# Designing an antibody Fv against Cas2

The target is the CRISPR-associated endoribonuclease Cas2 from Propionibacteriaceae. Its site is a mostly helical surface with many charged side chains and a few hydrophobic ones.

Target sequence: MRQDSHRYLIAYDVPDDKRRGHMAVTLKRFGLRVQFSVFMVDCSPSHVLVLQRELEDIMDRDQDSVLVSDLGLSKTADDRAVTWLGHSRYIVGDGSMII

Starting Fv: VH: EVQLVESGGGLVQPGGSLRLSCAASGFTFSDYVMNWVRQAPGKGLEWVGEILLPEPGSTTHYAESVKGRFTISRDDSKNSLYLQMNSLKTEDTAVYYCARRPSGRSWKEGGLFGFDPWGQGTTVTVSS VL: DIVMTQTPLSLSVTPGQPASISCKSSQSLVFDDSFIILNWVLQKPGQSPQRLIYENSNRASGVPDRFSGSGSGTDFTLKISRVEAEDVGVYYCMQFDMLYTFGQGTKLEIK

The two are predicted to dock like this:
Amino acid sequence: MRQDSHRYLIAYDVPDDKRRGHMAVTLKRFGLRVQFSVFMVDCSPSHVLVLQRELEDIMDRDQDSVLVSDLGLSKTADDRAVTWLGHSRYIVGDGSMII
Amino acid sequence: EVQLVESGGGLVQPGGSLRLSCAASGFTFSDYVMNWVRQAPGKGLEWVGEILLPEPGSTTHYAESVKGRFTISRDDSKNSLYLQMNSLKTEDTAVYYCARRPSGRSWKEGGLFGFDPWGQGTTVTVSS
Amino acid sequence: DIVMTQTPLSLSVTPGQPASISCKSSQSLVFDDSFIILNWVLQKPGQSPQRLIYENSNRASGVPDRFSGSGSGTDFTLKISRVEAEDVGVYYCMQFDMLYTFGQGTKLEIK
């Protein structure tokens, strides 16, 4: 049985330009960039482990940090866990458009 | 030496199906992201899709032109990449290349998103 | 989708002379002011494609130093300082922002 999609907030602090570029391009394949170093990713809990391993293999553990936060089921995450102050950067969900 | 060898190309009618294979050798296949790229006769290169590392549910991405019709899979116990092509159209006629790129795990130098090597290609002809 | 446009589509060069190939993208290929999501690929006659330049300006292993890439934003250039007979083939720029898109290719021939 396939797990339901969760929404993950993934934020990173990577000083090296090359590792940072590789991280951003990798994350764009999984989700949407919502801030300079922040992505929202909708995927199963087992699938996010694949993404985490990819990021760990790119990063330098001594210099880089990556925050991964599970915001819960993708269907309800915007209403329960996310508040936008100022200009809204995106609309997520099935068929949603991102600014 | 690192090698990629495609096979399974041939002549097929529109609406038909075909399965391509790519046999890999000379490297740790499970540490690499694999890709399919095609080239229509006399035309340029067109990316078809990718499949990420093998774990529960290897992630795939596809070009819009093939999404829903083509499926990429890999069998790491056989060092093999596959392309299942369904609902073929005349515009799918091309030489199909498999191509390797690093994952974060295998990346040592060079670009993470560069293809090296490419296979020799296998020809698919979709014609009545 | 990001559209990649190459000019010229065909180029004929006397051996020993320089060559220049332009690639223009429909969107900026610069991330974080410094990371450029553009590669160059070469397909020699009768051969499979091979990597040439990665991330705009870095030569792949085994690529002679007469090849150089430059540019930023939406405008990129591949230069060959002195064309040799072995340089004939079709050159493609390629973006890797979300997925992959190639330019139409530039065929380099010797006069």
């Amino acid at each position: 049985m396939r797990q339901d999609s969760h929404r993950y907030l993934i934020a990173y602090d990577v000083p090296d330009d090359k590792r940072r570029g590789h991280m951003a391009v990798t994350l764009k394949r999984f989700g949407l960039r919502v801030q300079f170093s922040v992505f929202m990713v909708d995927c199963s809990p087992s699938h996010v482990l694949v993404l985490q391993r990819e990021l760990e293999d790119i990063m330098d553990r001594d210099q880089d940090s990556v925050l991964v936060s599970d915001l819960g089921l993708s269907k309800t995450a915007d209403d329960r866990a996310v508040t936008w102050l100022g200009h809204s950067r995106y609309i997520v969900g099935d068929g949603s458009m991102i600014i | 030496e690192v090698q990629l060898v495609e096979s399974g190309g041939g002549l097929v009618q529109p609406g038909g199906s075909l399965r391509l294979s790519c046999a890999a050798s000379g490297f740790t296949f499970s540490d690499y992201v694999m890709n399919w790229v095609r080239q229509a006769p006399g035309k340029g290169l067109e990316w078809v899709g990718e499949i990420l590392l093998p774990e529960p549910g290897s992630t795939t991405h596809y070009a819009e032109s093939v999404k829903g019709r083509f499926t990429i899979s890999r069998d790491d116990s056989k060092n093999s990449l596959y392309l299942q092509m369904n609902s073929l159209k005349t515009e799918d006629t091309a030489v199909y290349y498999c191509a390797r790129r690093p994952s974060g795990r295998s990346w040592k130098e060079g670009g993470l998103f560069g293809f090296d090597p490419w296979g020799q290609g296998t020809t698919v002809t979709v014609s009545s | 989708d990001i559209v990649m446009t190459q000019t010229p589509l065909s180029l004929s060069v006397t051996p020993g002379q320089p060559a220049s190939i332009s690639c223009k993208s429909s969107q900026s290929l610069v991330f974080d002011d410094s990371f450029i999501i553009l590669n160059w690929v070469l397909q020699k006659p009768g051969q499979s494609p091979q990597r040439l330049i990665y991330e705009n300006s870095n030569r792949a292993s085994g690529v002679p130093d007469r090849f150089s890439g430059s540019g930023s934003g939406t405008d990129f250039t591949l230069k060959i300082s002195r064309v040799e007979a072995e340089d004939v083939g079709v050159y493609y720029c390629m973006q890797f922002d979300m997925l992959y898109t190639f330019g139409q290719g530039t065929k380099l021939e010797i006069k």

The prefixes H: and L: mark the antibody's heavy and light chains, and unprefixed residues, such as histidine H22, belong to the target. Numbering is sequential along each chain. All structures and binding changes come from computed predictions, and none is measured. Each step mutates the reference, meaning the best design so far.

## Step 1: H:L53->E

Q: What happens when this CDR-H2 leucine becomes glutamate?

A: H:L53->E is disfavored by the calculation. The leucine only grazes E54, and the variant has no reliable pose. In this arrangement, an acid beside E54 may be repelled with nothing to compensate. The starting design remains the reference.

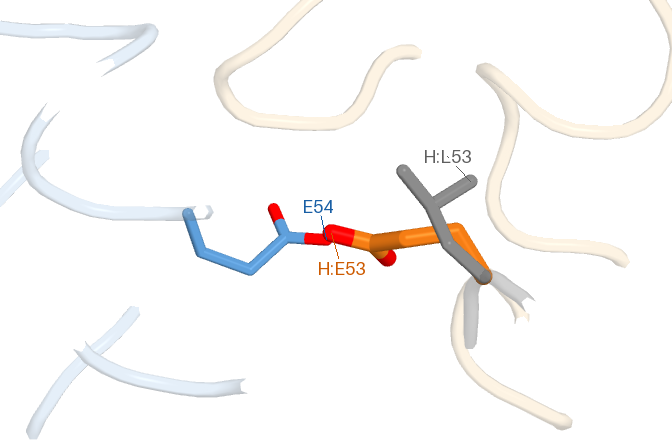
H:L53->E overlaid near E54, with the old side chain gray, the new one orange and target residues blue. These views use one predicted model apiece and draw its polar contacts as dashes; a bond that most other predictions lack is treated as absent in the text.

## Step 2: L:F35->T

Q: How does a small polar side chain compare with this CDR-L1 ring?

A: The modelled interaction gets weaker with L:F35->T, so it is dropped. Phenylalanine lies against K18, G21 and H22, while the threonine variant cannot be placed with confidence. Threonine is probably too small to cover the helix surface that G21 leaves open.

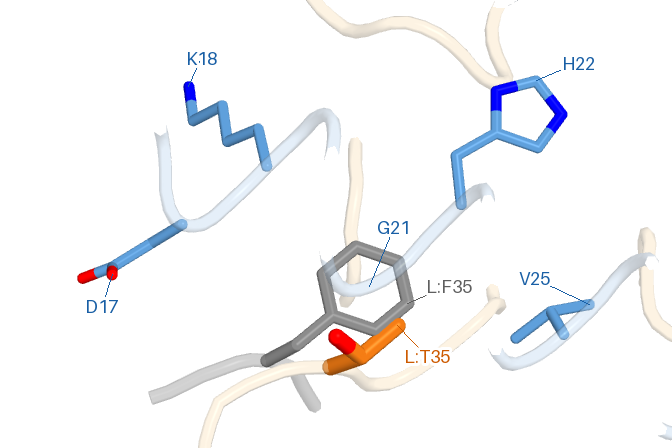
L:F35->T with target residues D17, K18, G21, H22 and V25.

## Step 3: L:E55->T

Q: What follows from removing this CDR-L2 charge?

A: L:E55->T leaves the modelled interaction about the same, and the reference stands. Glutamate forms a salt bridge with K18 and a hydrogen bond to H22, whereas threonine just brushes H22. The pose shifts, and L:D32 loses its salt bridge to R20. New contacts may compensate: L:N58 hydrogen-bonds to K18, H:E55 hydrogen-bonds to H47, and L:F35 meets V25.

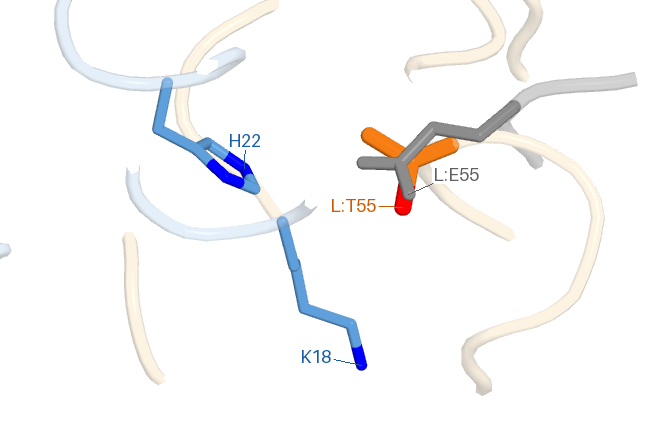
L:E55->T beside target residues K18 and H22.

## Step 4: H:G104->S

Q: What does adding a small side chain here in CDR-H3 do?

A: The calculation disfavors H:G104->S, and glycine stays. It sits at the fringe of E54, D57 and I58, and the serine variant yields no dependable pose. The loop may need a backbone shape that glycine adopts more easily.

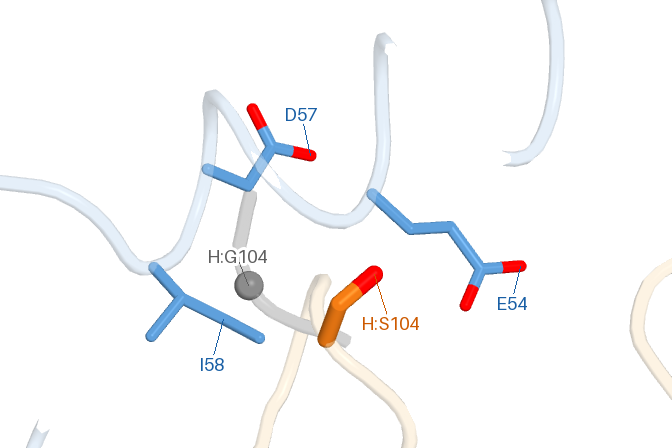
H:G104->S near target residues E54, D57 and I58.

## Step 5: H:F113->P

Q: How does proline fare in place of this CDR-H3 phenylalanine?

A: With H:F113->P the modelled interaction gets weaker, leaving the reference unchanged. The aromatic ring rests on H22, V25 and R29, while the variant's placement is uncertain. Proline probably cannot span that patch, and it also constrains the backbone.

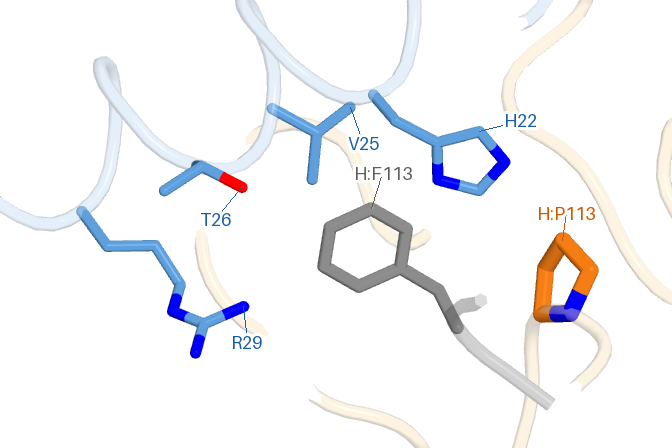
H:F113->P with target residues H22, V25, T26 and R29.

## Step 6: L:F31->L

Q: What comes of exchanging this CDR-L1 ring for leucine?

A: L:F31->L is favored by the calculation and enters the reference. Phenylalanine presses against A24, whereas leucine skims G21, A24, V25, K28 and R33. The salt bridge from L:D32 to R20 is lost. A smaller hydrophobic group may fit more easily, but the contacts do not clearly explain the gain.

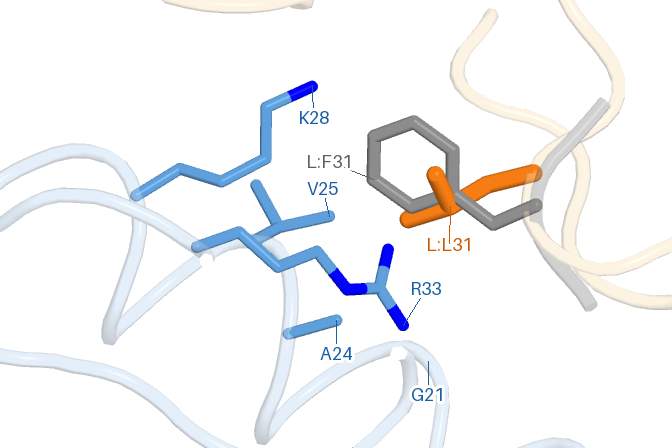
L:F31->L among target residues G21, A24, V25, K28 and R33.

## Step 7: L:F35->Y

Q: What is the effect of adding a hydroxyl to this ring?

A: L:F35->Y makes the modelled interaction much weaker and is discarded. In the reference, phenylalanine covers G21, H22 and V25, but with tyrosine no trustworthy pose emerges. Taken with the threonine result, this suggests a snug patch that suits a ring and accommodates a hydroxyl poorly.

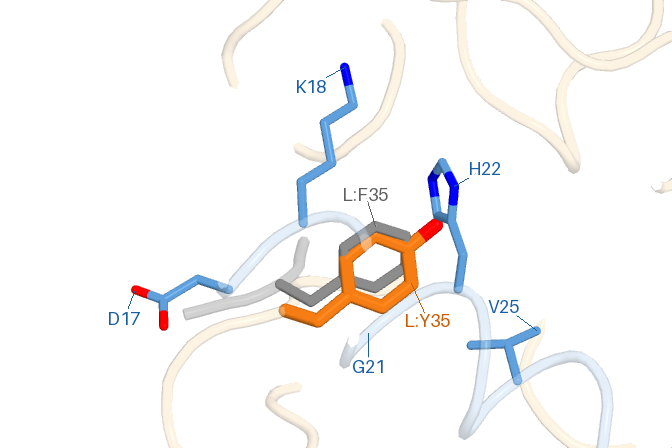
L:F35->Y with target residues D17, K18, G21, H22 and V25.

## Step 8: H:P56->A

Q: What happens when alanine replaces this CDR-H2 proline?

A: H:P56->A is disfavored by the calculation, so proline stays. Proline lightly touches H47, and alanine lightly touches H47 and V50. Elsewhere, R20 gains a salt bridge from L:D32 and a hydrogen bond from L:S34. These gains do not explain the result, which may reflect lost loop rigidity.

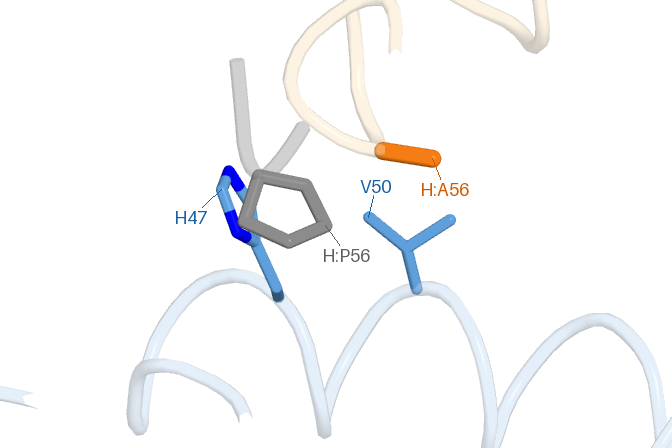
H:P56->A overlaid near target residues H47 and V50.

## Step 9: H:G114->Q

Q: How does the design respond to glutamine at this CDR-H3 glycine?

A: The modelled interaction gets stronger, and H:G114->Q is carried forward. Neither residue contacts the target consistently, so the effect is probably indirect. CDR-H2 engages more closely: H:L52 meets E54, H:P56 meets V50, and the H:E55 backbone hydrogen-bonds to R53. In exchange, R29 loses its salt bridge with H:E50 and its packing with L:Y100, and L:M98 no longer rests on K28.

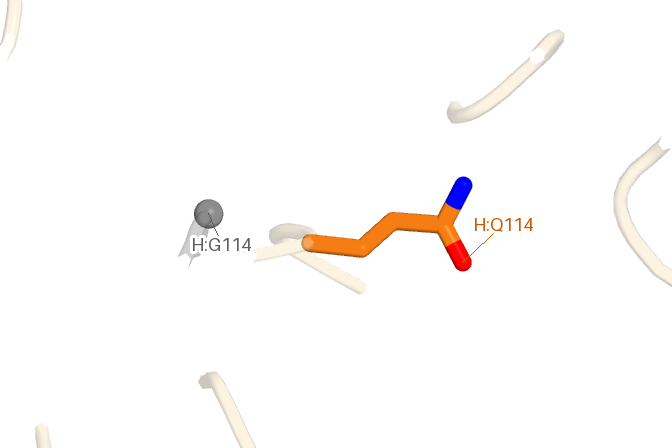
H:G114->Q, with no target residue close enough to draw.

## Step 10: H:S103->F

Q: What does a large aromatic group do at this CDR-H3 serine?

A: The calculation disfavors H:S103->F, and serine is retained. Phenylalanine lies against E54, which serine scarcely reaches, but the pose shifts. H:E50 regains R29, L:M98 regains K28, and L:F35 meets V25. The CDR-H2 contacts acquired in step 9 disappear, which may outweigh those gains.

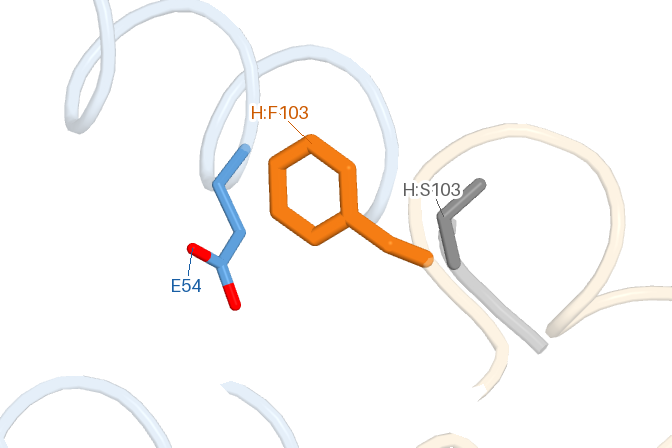
H:S103->F beside target residue E54.

## Step 11: L:F96->L

Q: How does leucine compare with phenylalanine in CDR-L3?

A: L:F96->L is strongly disfavored by the calculation and is not kept. Phenylalanine sits on V25 while its backbone hydrogen-bonds to R29, and the variant has no well-defined pose. The ring may both cover V25 and hold the backbone in position.

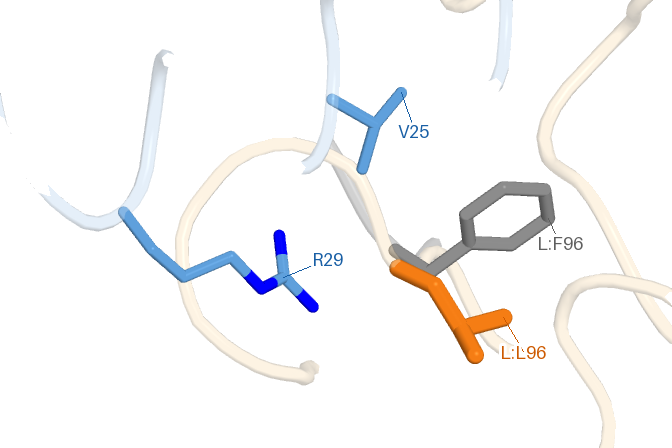
L:F96->L overlaid near target residues V25 and R29.

## Step 12: L:L99->W

Q: What follows when this CDR-L3 leucine grows into tryptophan?

A: With L:L99->W the modelled interaction gets stronger, giving a new reference. The backbone hydrogen bond to R29 persists, and both tryptophan and L:Y100 now lie against that arginine. Aromatic rings suit arginine's flat, charged end. This plausibly outweighs the loss of H:H61's hydrogen bond and packing with R29, and of L:D97's packing with K28.

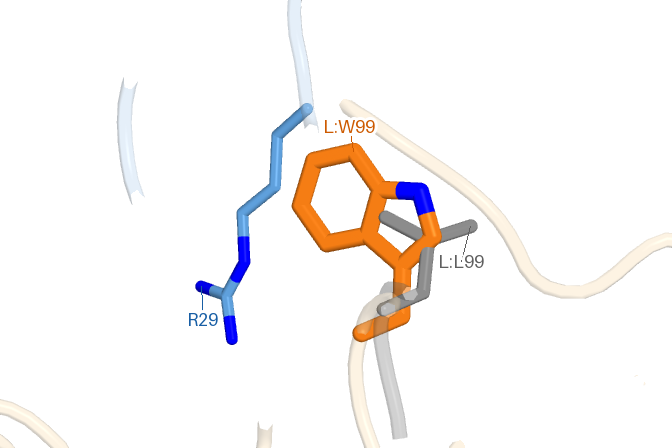
L:L99->W beside target residue R29.

## Step 13: H:G104->S

Q: How does this serine fare in the current reference?

A: H:G104->S makes the modelled interaction much weaker, and glycine again stays. Glycine only skirts D57 and I58, whereas serine rests against both and hydrogen-bonds to the E54 backbone. The added contacts do not account for the outcome. As in step 4, the loop may depend on glycine's backbone freedom.

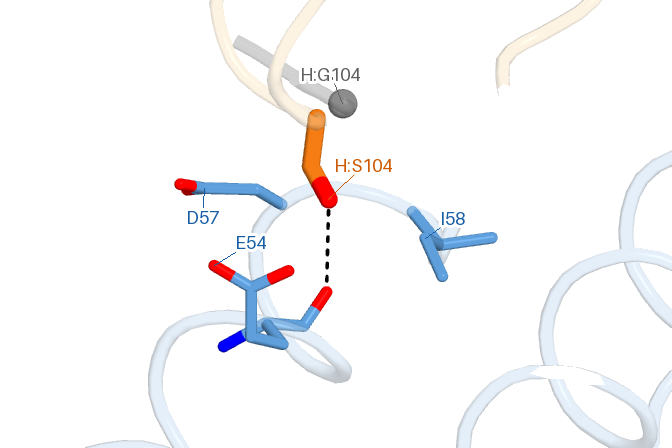
H:G104->S with target residues E54, D57 and I58.

## Step 14: H:P56->Q

Q: What does a longer polar side chain do at this proline?

A: H:P56->Q is disfavored by the calculation and is set aside. Proline sits against V50, while glutamine makes only glancing contact with V50, R53, E54 and D57. H:T59 picks up V50 and H:H61 meets F30, but H:E55 approaches the like-charged D57. H:R105 loses its salt bridge to D57, and L:S34 and L:F35 lose packing with D17 and K18, respectively. Together with alanine, this suggests that proline helps shape the loop.

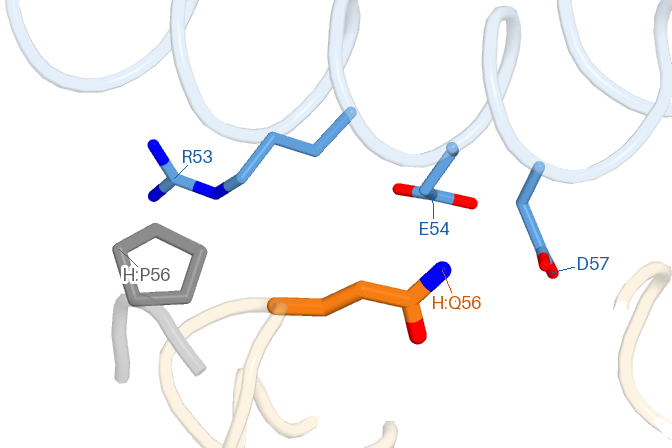
H:P56->Q overlaid near target residues R53, E54 and D57.

## Step 15: H:L53->E

Q: How does this glutamate fare in the current reference?

A: H:L53->E is favored by the calculation and is kept. Unlike in step 1, the leucine already lies against target R53 and makes a backbone hydrogen bond to it. Glutamate preserves both contacts and adds a salt bridge, which apparently outweighs repulsion from nearby E54 and D57. The reversal probably arises because CDR-H2 now has a positive partner within reach.

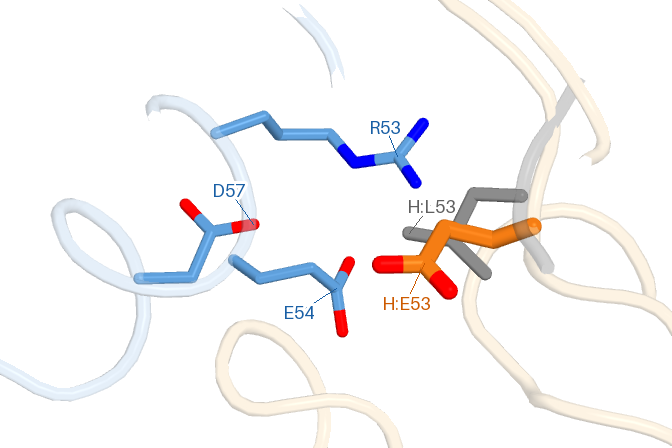
H:L53->E with target residues R53, E54 and D57.

## The final design

The best design carries L:F31->L + H:G114->Q + L:L99->W + H:L53->E. Its modelled interaction is much stronger than that of the start, and its interface is predicted with confidence.

Final Fv: VH: EVQLVESGGGLVQPGGSLRLSCAASGFTFSDYVMNWVRQAPGKGLEWVGEILEPEPGSTTHYAESVKGRFTISRDDSKNSLYLQMNSLKTEDTAVYYCARRPSGRSWKEGGLFQFDPWGQGTTVTVSS VL: DIVMTQTPLSLSVTPGQPASISCKSSQSLVLDDSFIILNWVLQKPGQSPQRLIYENSNRASGVPDRFSGSGSGTDFTLKISRVEAEDVGVYYCMQFDMWYTFGQGTKLEIK

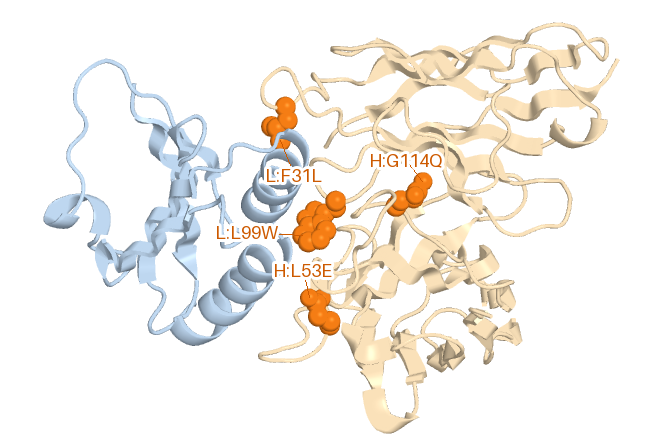
The final complex, with the target pale blue, the binder pale orange and the side chains that differ from the start as orange spheres.

## What this target wants

The predictions favor aromatic and hydrophobic cover along the target helix from K18 to R29. Phenylalanines at L:F35, L:F96 and H:F113 are preferred to every replacement tried. H:W107 and H:L112 add packing, though neither is tested. Tryptophan at L:W99 joins L:Y100 against R29, while the smaller leucine is preferred at L:L31.

Around this core, the models pair acids with target bases: L:D32 with R20 and R33, L:D97 with K28, and L:E55 with K18, although threonine does about as well there. H:E53 is favored once its loop reaches R53. Loop shape also seems to matter, with glycine preferred at H:G104, proline at H:P56 and glutamine at H:Q114.

The calculations argue against shrinking the core rings, adding a hydroxyl at L:F35, or placing a bulky ring at H:S103. Extra contacts alone do not ensure stronger predicted binding, and a charge is best judged against the partners it can reach in the current pose.